Tuning a nanobody against Protein BUD31 homolog

The starting design was a nanobody (VHH) that sat across helices and adjoining loops of Protein BUD31 homolog, using all three CDRs and part of its framework. Every structure and outcome here was computed from models of the interface, and none was measured.

Target: MPKVKRSRKPPPDGWELVEPTLDELDQKMREAETEPHEGKRKVESLWPIFRLHHQRSRYIFDLFYKRKAISRELYKYCIRGGYADKNLIAKWKKQGYENLCCLRCIQTRDTNFGTNCICRVPKGKLEVGRIIECTHCGCRGCSG

Starting nanobody: EVQLVESGGGLVQAGGSLRLSCVASGIDLGNSLNAWYRQPPGNERDWVATIKDGYTIYADSVKGRFTVSRDNAKNTLYLQMNSLEPEDTATYYCWDYKNDIWGQGTLVTVSS

Modelled complex:
């Protein structure tokens, strides 16, 4: 049987504005989970999952915090429903983290030397021509 | 060239109506999320209304008086403003989420 969705309250005004995009990103995430990994490194198989999680959260962050184009009630509904990551969004509000690609890149317990992911190194502190690659999402840098 | 161009602003008496247009060039507004904002003189830009796929939401200050719509065949976003008040005086801007672009604005002045 499918899980019963929360039916005691209708979604807040404006849900129909954001739902199609959130559902599309969720569908793409599910497709990425089942996509063949032929010819790919093991870490690359997870990059789409991290990228889509970021995209989904960024959509809601941009609409609420940057543009004030949706209500606080709708924003909270998206957070409670798991459509956007409140912890990632909280980091985007802090100086230096405005473009953070994921929370794991700043979880130092996941590294041998207690350091952030290489994608957190500011471009000005990299050797000219150095190519970096985030192990989680494959980005080329996310420091702001 | 990618741009949004607002038009239809002007001077109108309180209680009057005005229809703003926002014509997009070089981009397609269809399936995007669009919004109207306004900047009263000497103040910050405020959100007015949002539209996507025929669904709309409005700021409380304009709900029931303003209607946002979009004509995809003309690639044009509209704002119908009724029962205008002096507090509605502002430069009105349209915005497109997909391309993150703004128009240059059209001034609406509501006299008492």

Numbering runs sequentially along each chain, with no antibody scheme. In CDR2, binder Thr50, Lys52, Tyr55 and Ile57 gathered around target Leu17. Binder Leu33 in CDR1 joined Trp95 and Tyr97 in CDR3 to cover target Leu63. Target Arg67 formed a salt bridge with binder Asp100 and lay against binder Tyr37, Trp95 and Trp102, while framework Trp47 rested on target Lys68 and Ala69. Each step modified the incumbent, meaning the best design so far.

1. With L33Y+Y55F in place, the binder was predicted to bind far worse than the start. Binder Leu33 had touched target Leu63, and Tyr55 had lain against target Glu16 and Leu17, but the variant had no reliable pose. A ring at 33 may have been too bulky, although the lost hydroxyl at 55 could also have mattered. Neither change was kept.

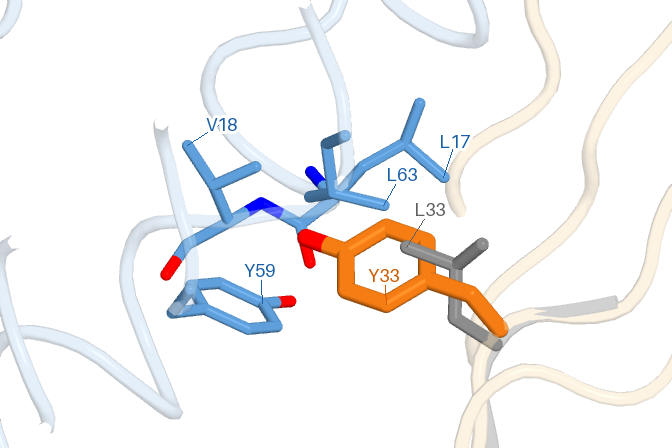
L33Y overlaid on the earlier pose, with the old side chain gray, the new one orange, and target Leu17, Val18, Tyr59 and Leu63 blue. Each close-up shows one of several predicted models, with close polar atoms joined by dashes; the text counts only contacts that most of the models share.

2. With K52I+W95E, the modelled binder appeared to hold the target far less tightly. Binder Lys52 had contacted target Leu17, and Trp95 had covered target Leu63 and Arg67. No convincing pose remained, and the pair was dropped. Replacing a broad ring with a carboxylate beside a leucine was plausibly costly, but the changes were not tested separately.

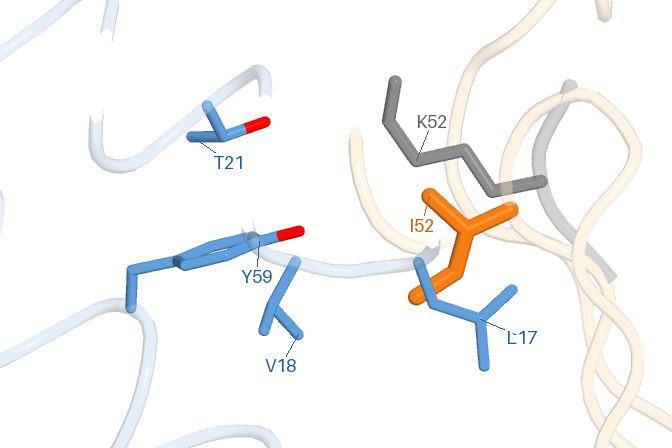
K52I overlaid on the earlier pose, near target Leu17, Val18, Thr21 and Tyr59.

3. Predicted binding after L33I+K52R+Y55H was stronger, and this became the incumbent. Where lysine had only touched target Leu17, binder Arg52 lay against Leu17 and Pro20 and hydrogen-bonded to the Leu17 backbone, Thr21 and Tyr59. Binder Ile33 reached target Tyr59 as well as Leu63, while His55 kept target Glu16 but left Leu17. Arginine's guanidinium can donate hydrogen bonds in several directions, making it an attractive explanation, though all three changes arrived together.

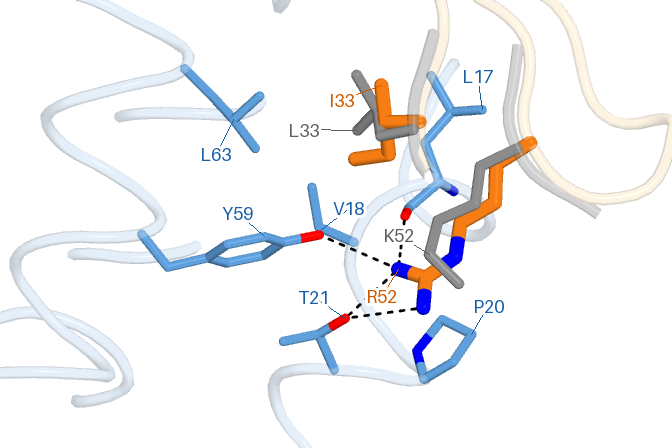
K52R and L33I among target Leu17, Pro20, Thr21, Tyr59 and Leu63.

4. Variant I33Y+T50R had far lower predicted affinity than the incumbent and was discarded. Binder Ile33 had contacted target Tyr59 and Leu63, while Thr50 had touched target Leu17 and hydrogen-bonded to the Ala69 backbone. The variant could not be placed with confidence. Both replacements were larger, so crowding seemed likely, as with the earlier tyrosine at 33.

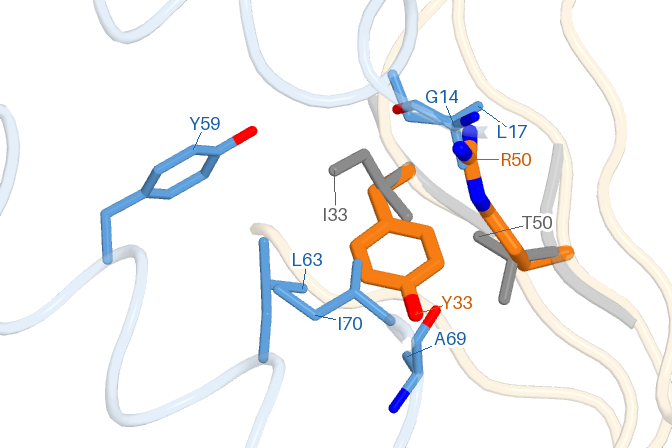
I33Y and T50R overlaid on the earlier pose, near target Leu17, Tyr59, Leu63 and Ala69.

5. As for I57V+Y97F, the binder was expected to bind more loosely, so the incumbent stayed. The shorter Val57 kept target Leu17 but no longer reached Asp13. Binder Phe97 met target Tyr59 and Leu63 just as tyrosine had, while binder Ile33 lost target Tyr59. Thinner packing may have been responsible, though the missing hydroxyl at 97 could not be ruled out.

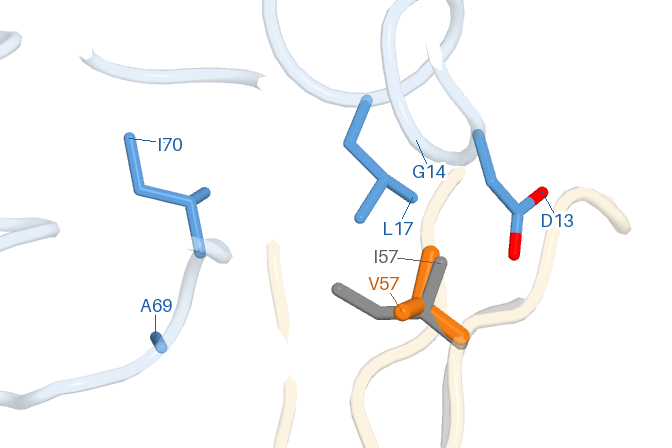
I57V beside target Asp13, Gly14, Leu17, Ala69 and Ile70.

6. Once N31G+Y97H was in the sequence, computed affinity was higher, and both changes were carried forward. Position 31 in CDR1 made no consistent target contact before or after, and binder His97 kept tyrosine's partners, target Tyr59 and Leu63. The contacts did not explain the gain. Binder Ile33 again lost target Tyr59, which suggested that this contact was dispensable.

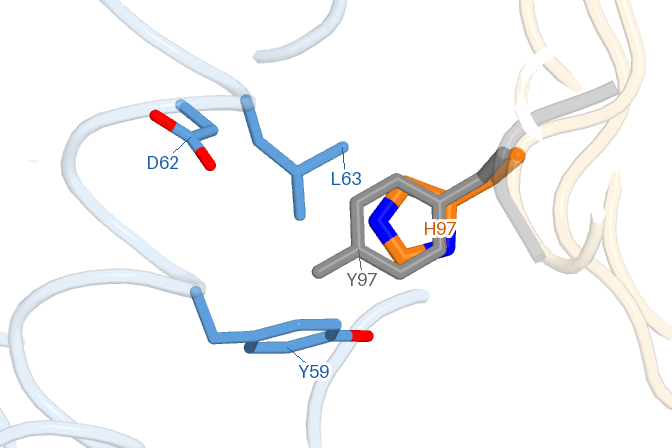
Y97H beside target Tyr59, Asp62 and Leu63.

7. With R52S+I57L in place, the binder was predicted to bind far worse, and the pair was rejected. No dependable pose emerged. Serine was probably too short to span target Leu17, Thr21 and Tyr59 as binder Arg52 had. Leucine also moved the branch point of the side chain that had fitted against target Asp13 and Leu17.

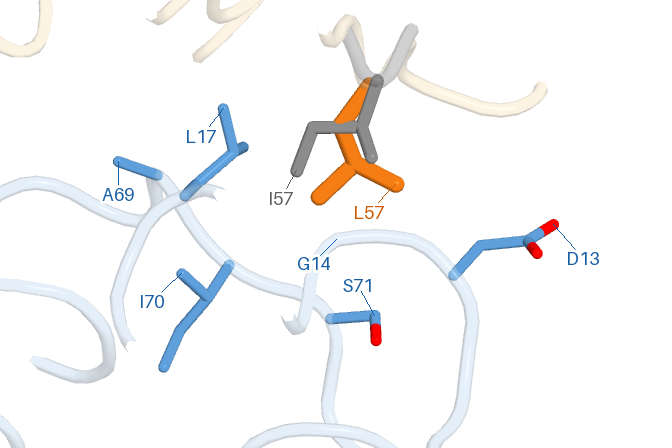
I57L near target Asp13, Leu17, Ala69, Ile70 and Ser71.

8. With R52L+I57T, the binder appeared far weaker in the prediction, leaving the incumbent unchanged. Its placement was again uncertain. Leucine at 52 offered hydrophobic surface but none of arginine's side-chain hydrogen bonds, and threonine put a polar group where binder Ile57 had met target Leu17. Either could have undermined the CDR2 patch.

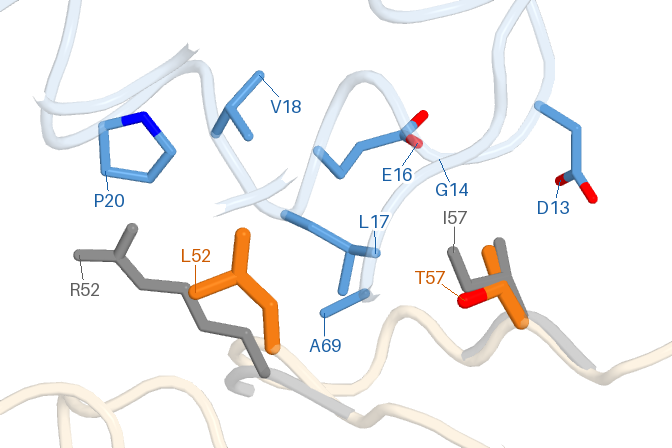
R52L and I57T overlaid on the earlier pose, near target Asp13, Glu16, Leu17 and Pro20.

9. Modelled binding after H55Y+W95Q was far weaker, and neither change was kept. Binder His55 had rested on target Glu16 and Trp95 on target Arg67, but the variant had no trustworthy pose. Tyrosine at 55 had been accommodated in the starting design, so suspicion fell more on losing tryptophan, whose flat face suits an arginine neighbour.

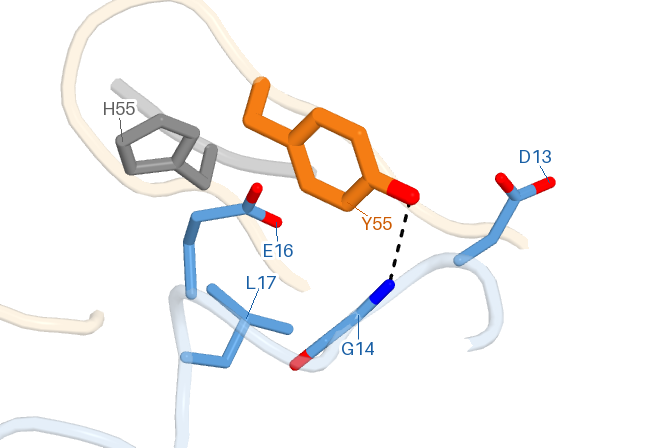
H55Y beside target Asp13, Gly14, Glu16 and Leu17.

10. Variant I33L+R52K+H97Y, which restored three starting residues, had lower predicted affinity and was set aside. Binder Leu33 and Tyr97 kept the incumbent's contacts, and His55 regained target Leu17. Binder Lys52, however, only touched Leu17, giving up target Pro20 and all of arginine's hydrogen bonds. This suggested that positive charge alone did not replace arginine's geometry, although the other reversions may have contributed.

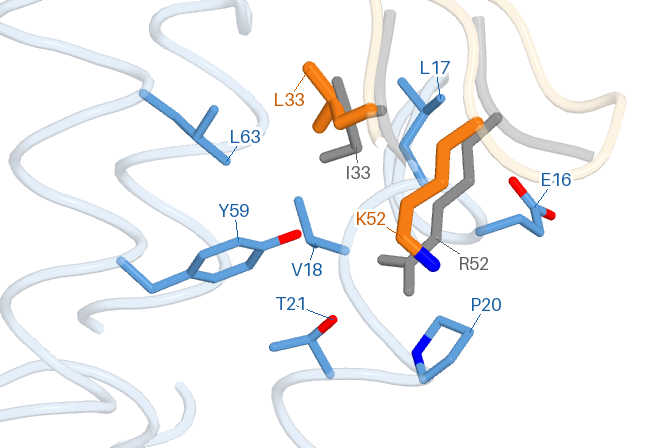
R52K and I33L among target Leu17, Pro20, Thr21, Tyr59 and Leu63.

11. As for I51T+T56A, the binder was expected to bind more tightly, and it became the incumbent. Both CDR2 positions only grazed target Leu17 before and after, and Ala56 gave up a marginal contact with target Asp13. Elsewhere, binder Asp100 gained a salt bridge to target Lys66 alongside the one to Arg67. A subtle shift in seating might have linked these events, so any benefit was probably indirect.

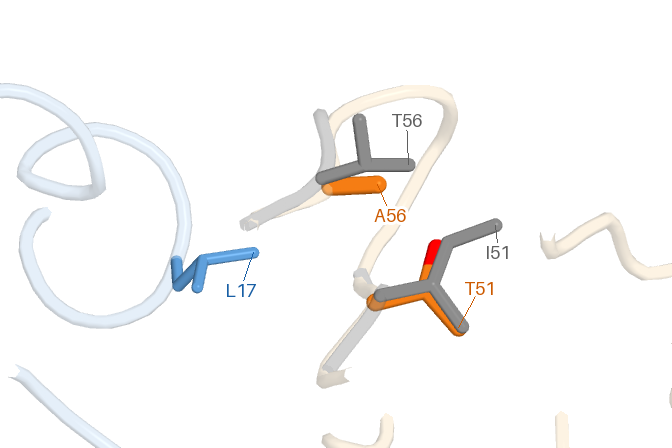
T56A and I51T shown with target Leu17.

12. Once I33M+R52Q was in the sequence, computed affinity was far lower, and the pair was dropped. Binder Met33 added target Leu17 to its Leu63 contact, but Gln52 merely brushed Leu17 and made none of arginine's hydrogen bonds. Binder His97 also lost target Leu63, and Asp100 lost its bridge to target Lys66. A shorter, neutral donor apparently could not stand in for arginine, at least alongside methionine.

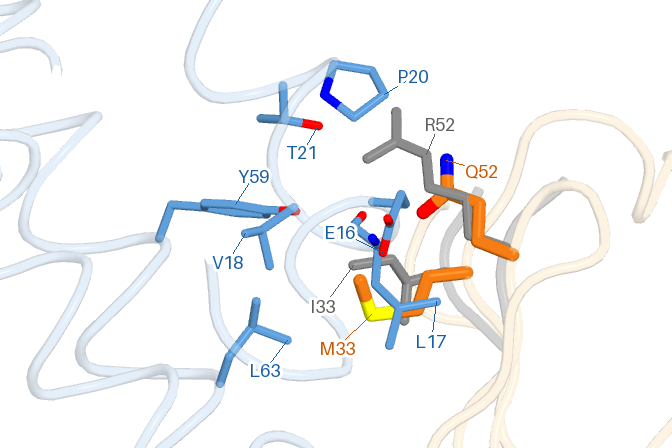
R52Q and I33M near target Leu17, Pro20, Thr21, Tyr59 and Leu63.

13. With R52E+I57L in place, the binder was predicted to bind far worse, so the incumbent stood. The model found no reliable arrangement. Glutamate reversed the charge at 52 and could not donate the hydrogen bond that arginine had made to the target Leu17 backbone. Leucine at 57 had again come paired with loss of arginine, leaving its own effect unknown.

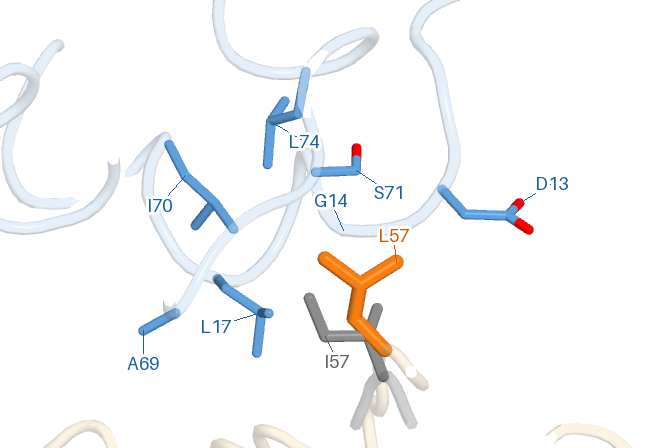
I57L beside target Asp13, Leu17, Ala69, Ile70 and Leu74.

14. With I33M+R52G+W95F, the modelled binder appeared to bind far less tightly and was discarded. Glycine removed the side chain that had tied into target Leu17, Thr21 and Tyr59. Phenylalanine offered a smaller ring to target Leu63 and Arg67, and methionine altered another Leu63 partner. With both patches disturbed and no credible pose, the loss could not be apportioned.

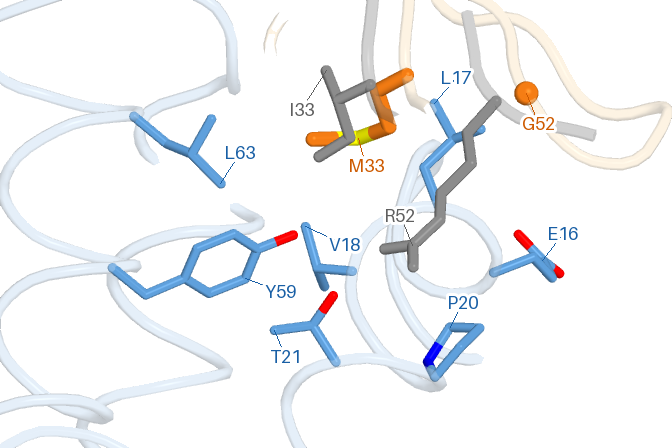
R52G and I33M among target Leu17, Pro20, Thr21, Tyr59 and Leu63.

15. Predicted binding after T51L+H55W was weaker, and the changes were not kept. Binder Leu51 still only skimmed target Leu17, and Trp55 lay against target Glu16 as histidine had. The larger, more hydrophobic side chains found no new partners, and the contacts gave no clear reason for the decline.

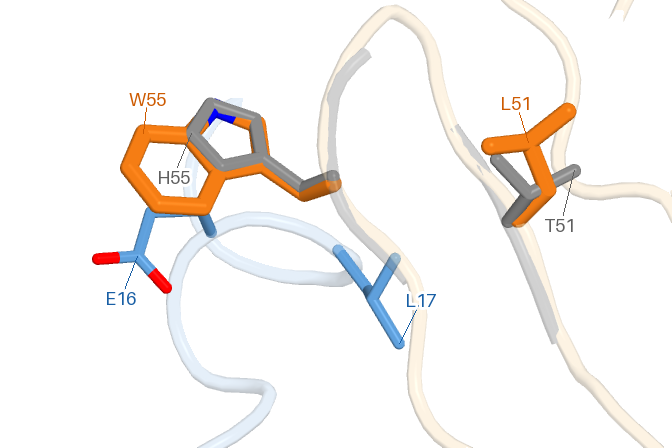
H55W and T51L beside target Glu16 and Leu17.

16. Variant I33A+R52T had far lower computed affinity than the incumbent and was rejected. It could not be positioned confidently. Alanine trimmed the side chain that had covered target Leu63, while threonine probably lacked the reach for arginine's hydrogen bonds to target Leu17, Thr21 and Tyr59.

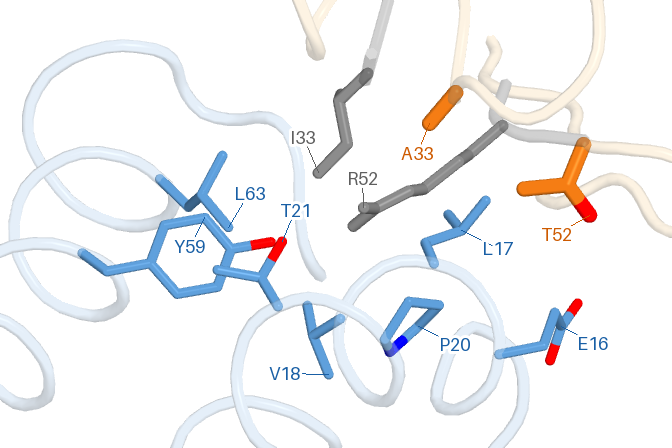
R52T and I33A near target Leu17, Pro20, Thr21, Tyr59 and Leu63.

17. As for T50V+D100K, the binder was expected to bind far more loosely, and the incumbent remained. No dependable pose was found. Valine resembled threonine in shape but lacked the hydroxyl suited to bonding with the target Ala69 backbone. Lysine put a positive charge where binder Asp100 had paired with target Lys66 and Arg67, plausibly turning attraction into repulsion.

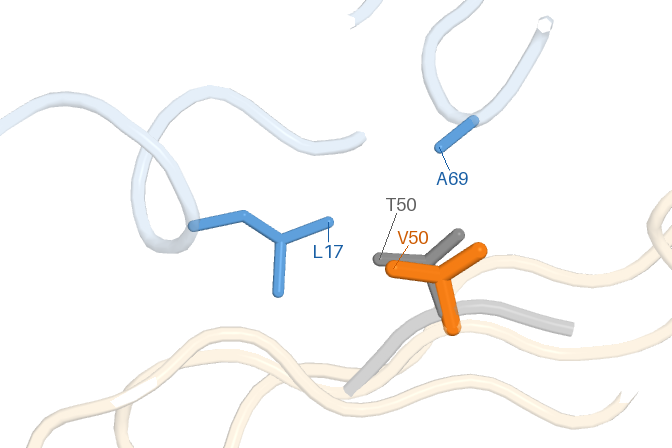
T50V overlaid on the earlier pose, beside target Leu17 and Ala69.

The best design overall came from step 11 and carried N31G+L33I+I51T+K52R+Y55H+T56A+Y97H. It had a confidently modelled interface and was predicted to bind far better than the start.

Final nanobody: EVQLVESGGGLVQAGGSLRLSCVASGIDLGGSINAWYRQPPGNERDWVATTRDGHAIYADSVKGRFTVSRDNAKNTLYLQMNSLEPEDTATYYCWDHKNDIWGQGTLVTVSS

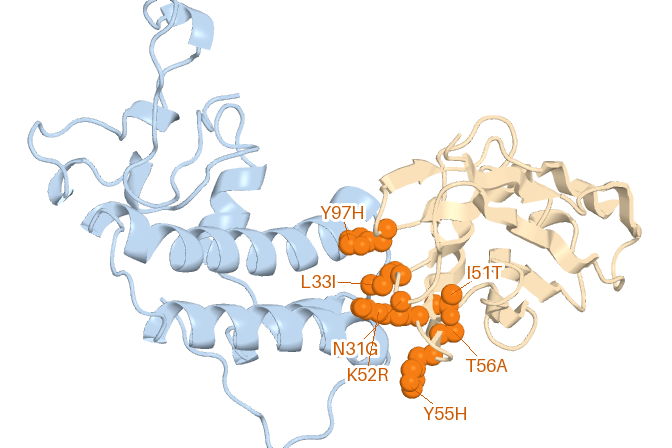
The whole final complex, with the target pale blue, the binder pale orange and the side chains that differ from the start as orange spheres.

The predictions most consistently favored arginine at binder position 52, lying along target Leu17 and Pro20 and hydrogen-bonding to the Leu17 backbone, Thr21 and Tyr59. Every variant that replaced it fared worse, the one with lysine least severely, though each also carried other changes. Around it, the favored design had a small hydroxyl-bearing Thr50 for the target Ala69 backbone, a branched Ile57 against target Asp13 and Leu17, and His55 on target Glu16.

Around target Leu63, the models favored a medium aliphatic residue at binder 33, tryptophan at 95 and a ring at 97, histidine in the best design. Target Lys66 and Arg67 were matched by an acidic Asp100, with binder Trp95 and Trp102 lying against Arg67. Framework Tyr37, bonded to the Arg67 backbone, and Trp47, on target Lys68 and Ala69, completed the interface, though like Trp102 they were never varied. Smaller residues at the peripheral binder positions 31, 51 and 56 accompanied predicted gains without an obvious direct cause.

The predictions disfavored combinations that put tyrosine at 33, replaced Thr50, Arg52 or Ile57, shrank Trp95, or reversed the charge at 100. Because no change was tested alone, these are firmer warnings about the combinations than about any single residue.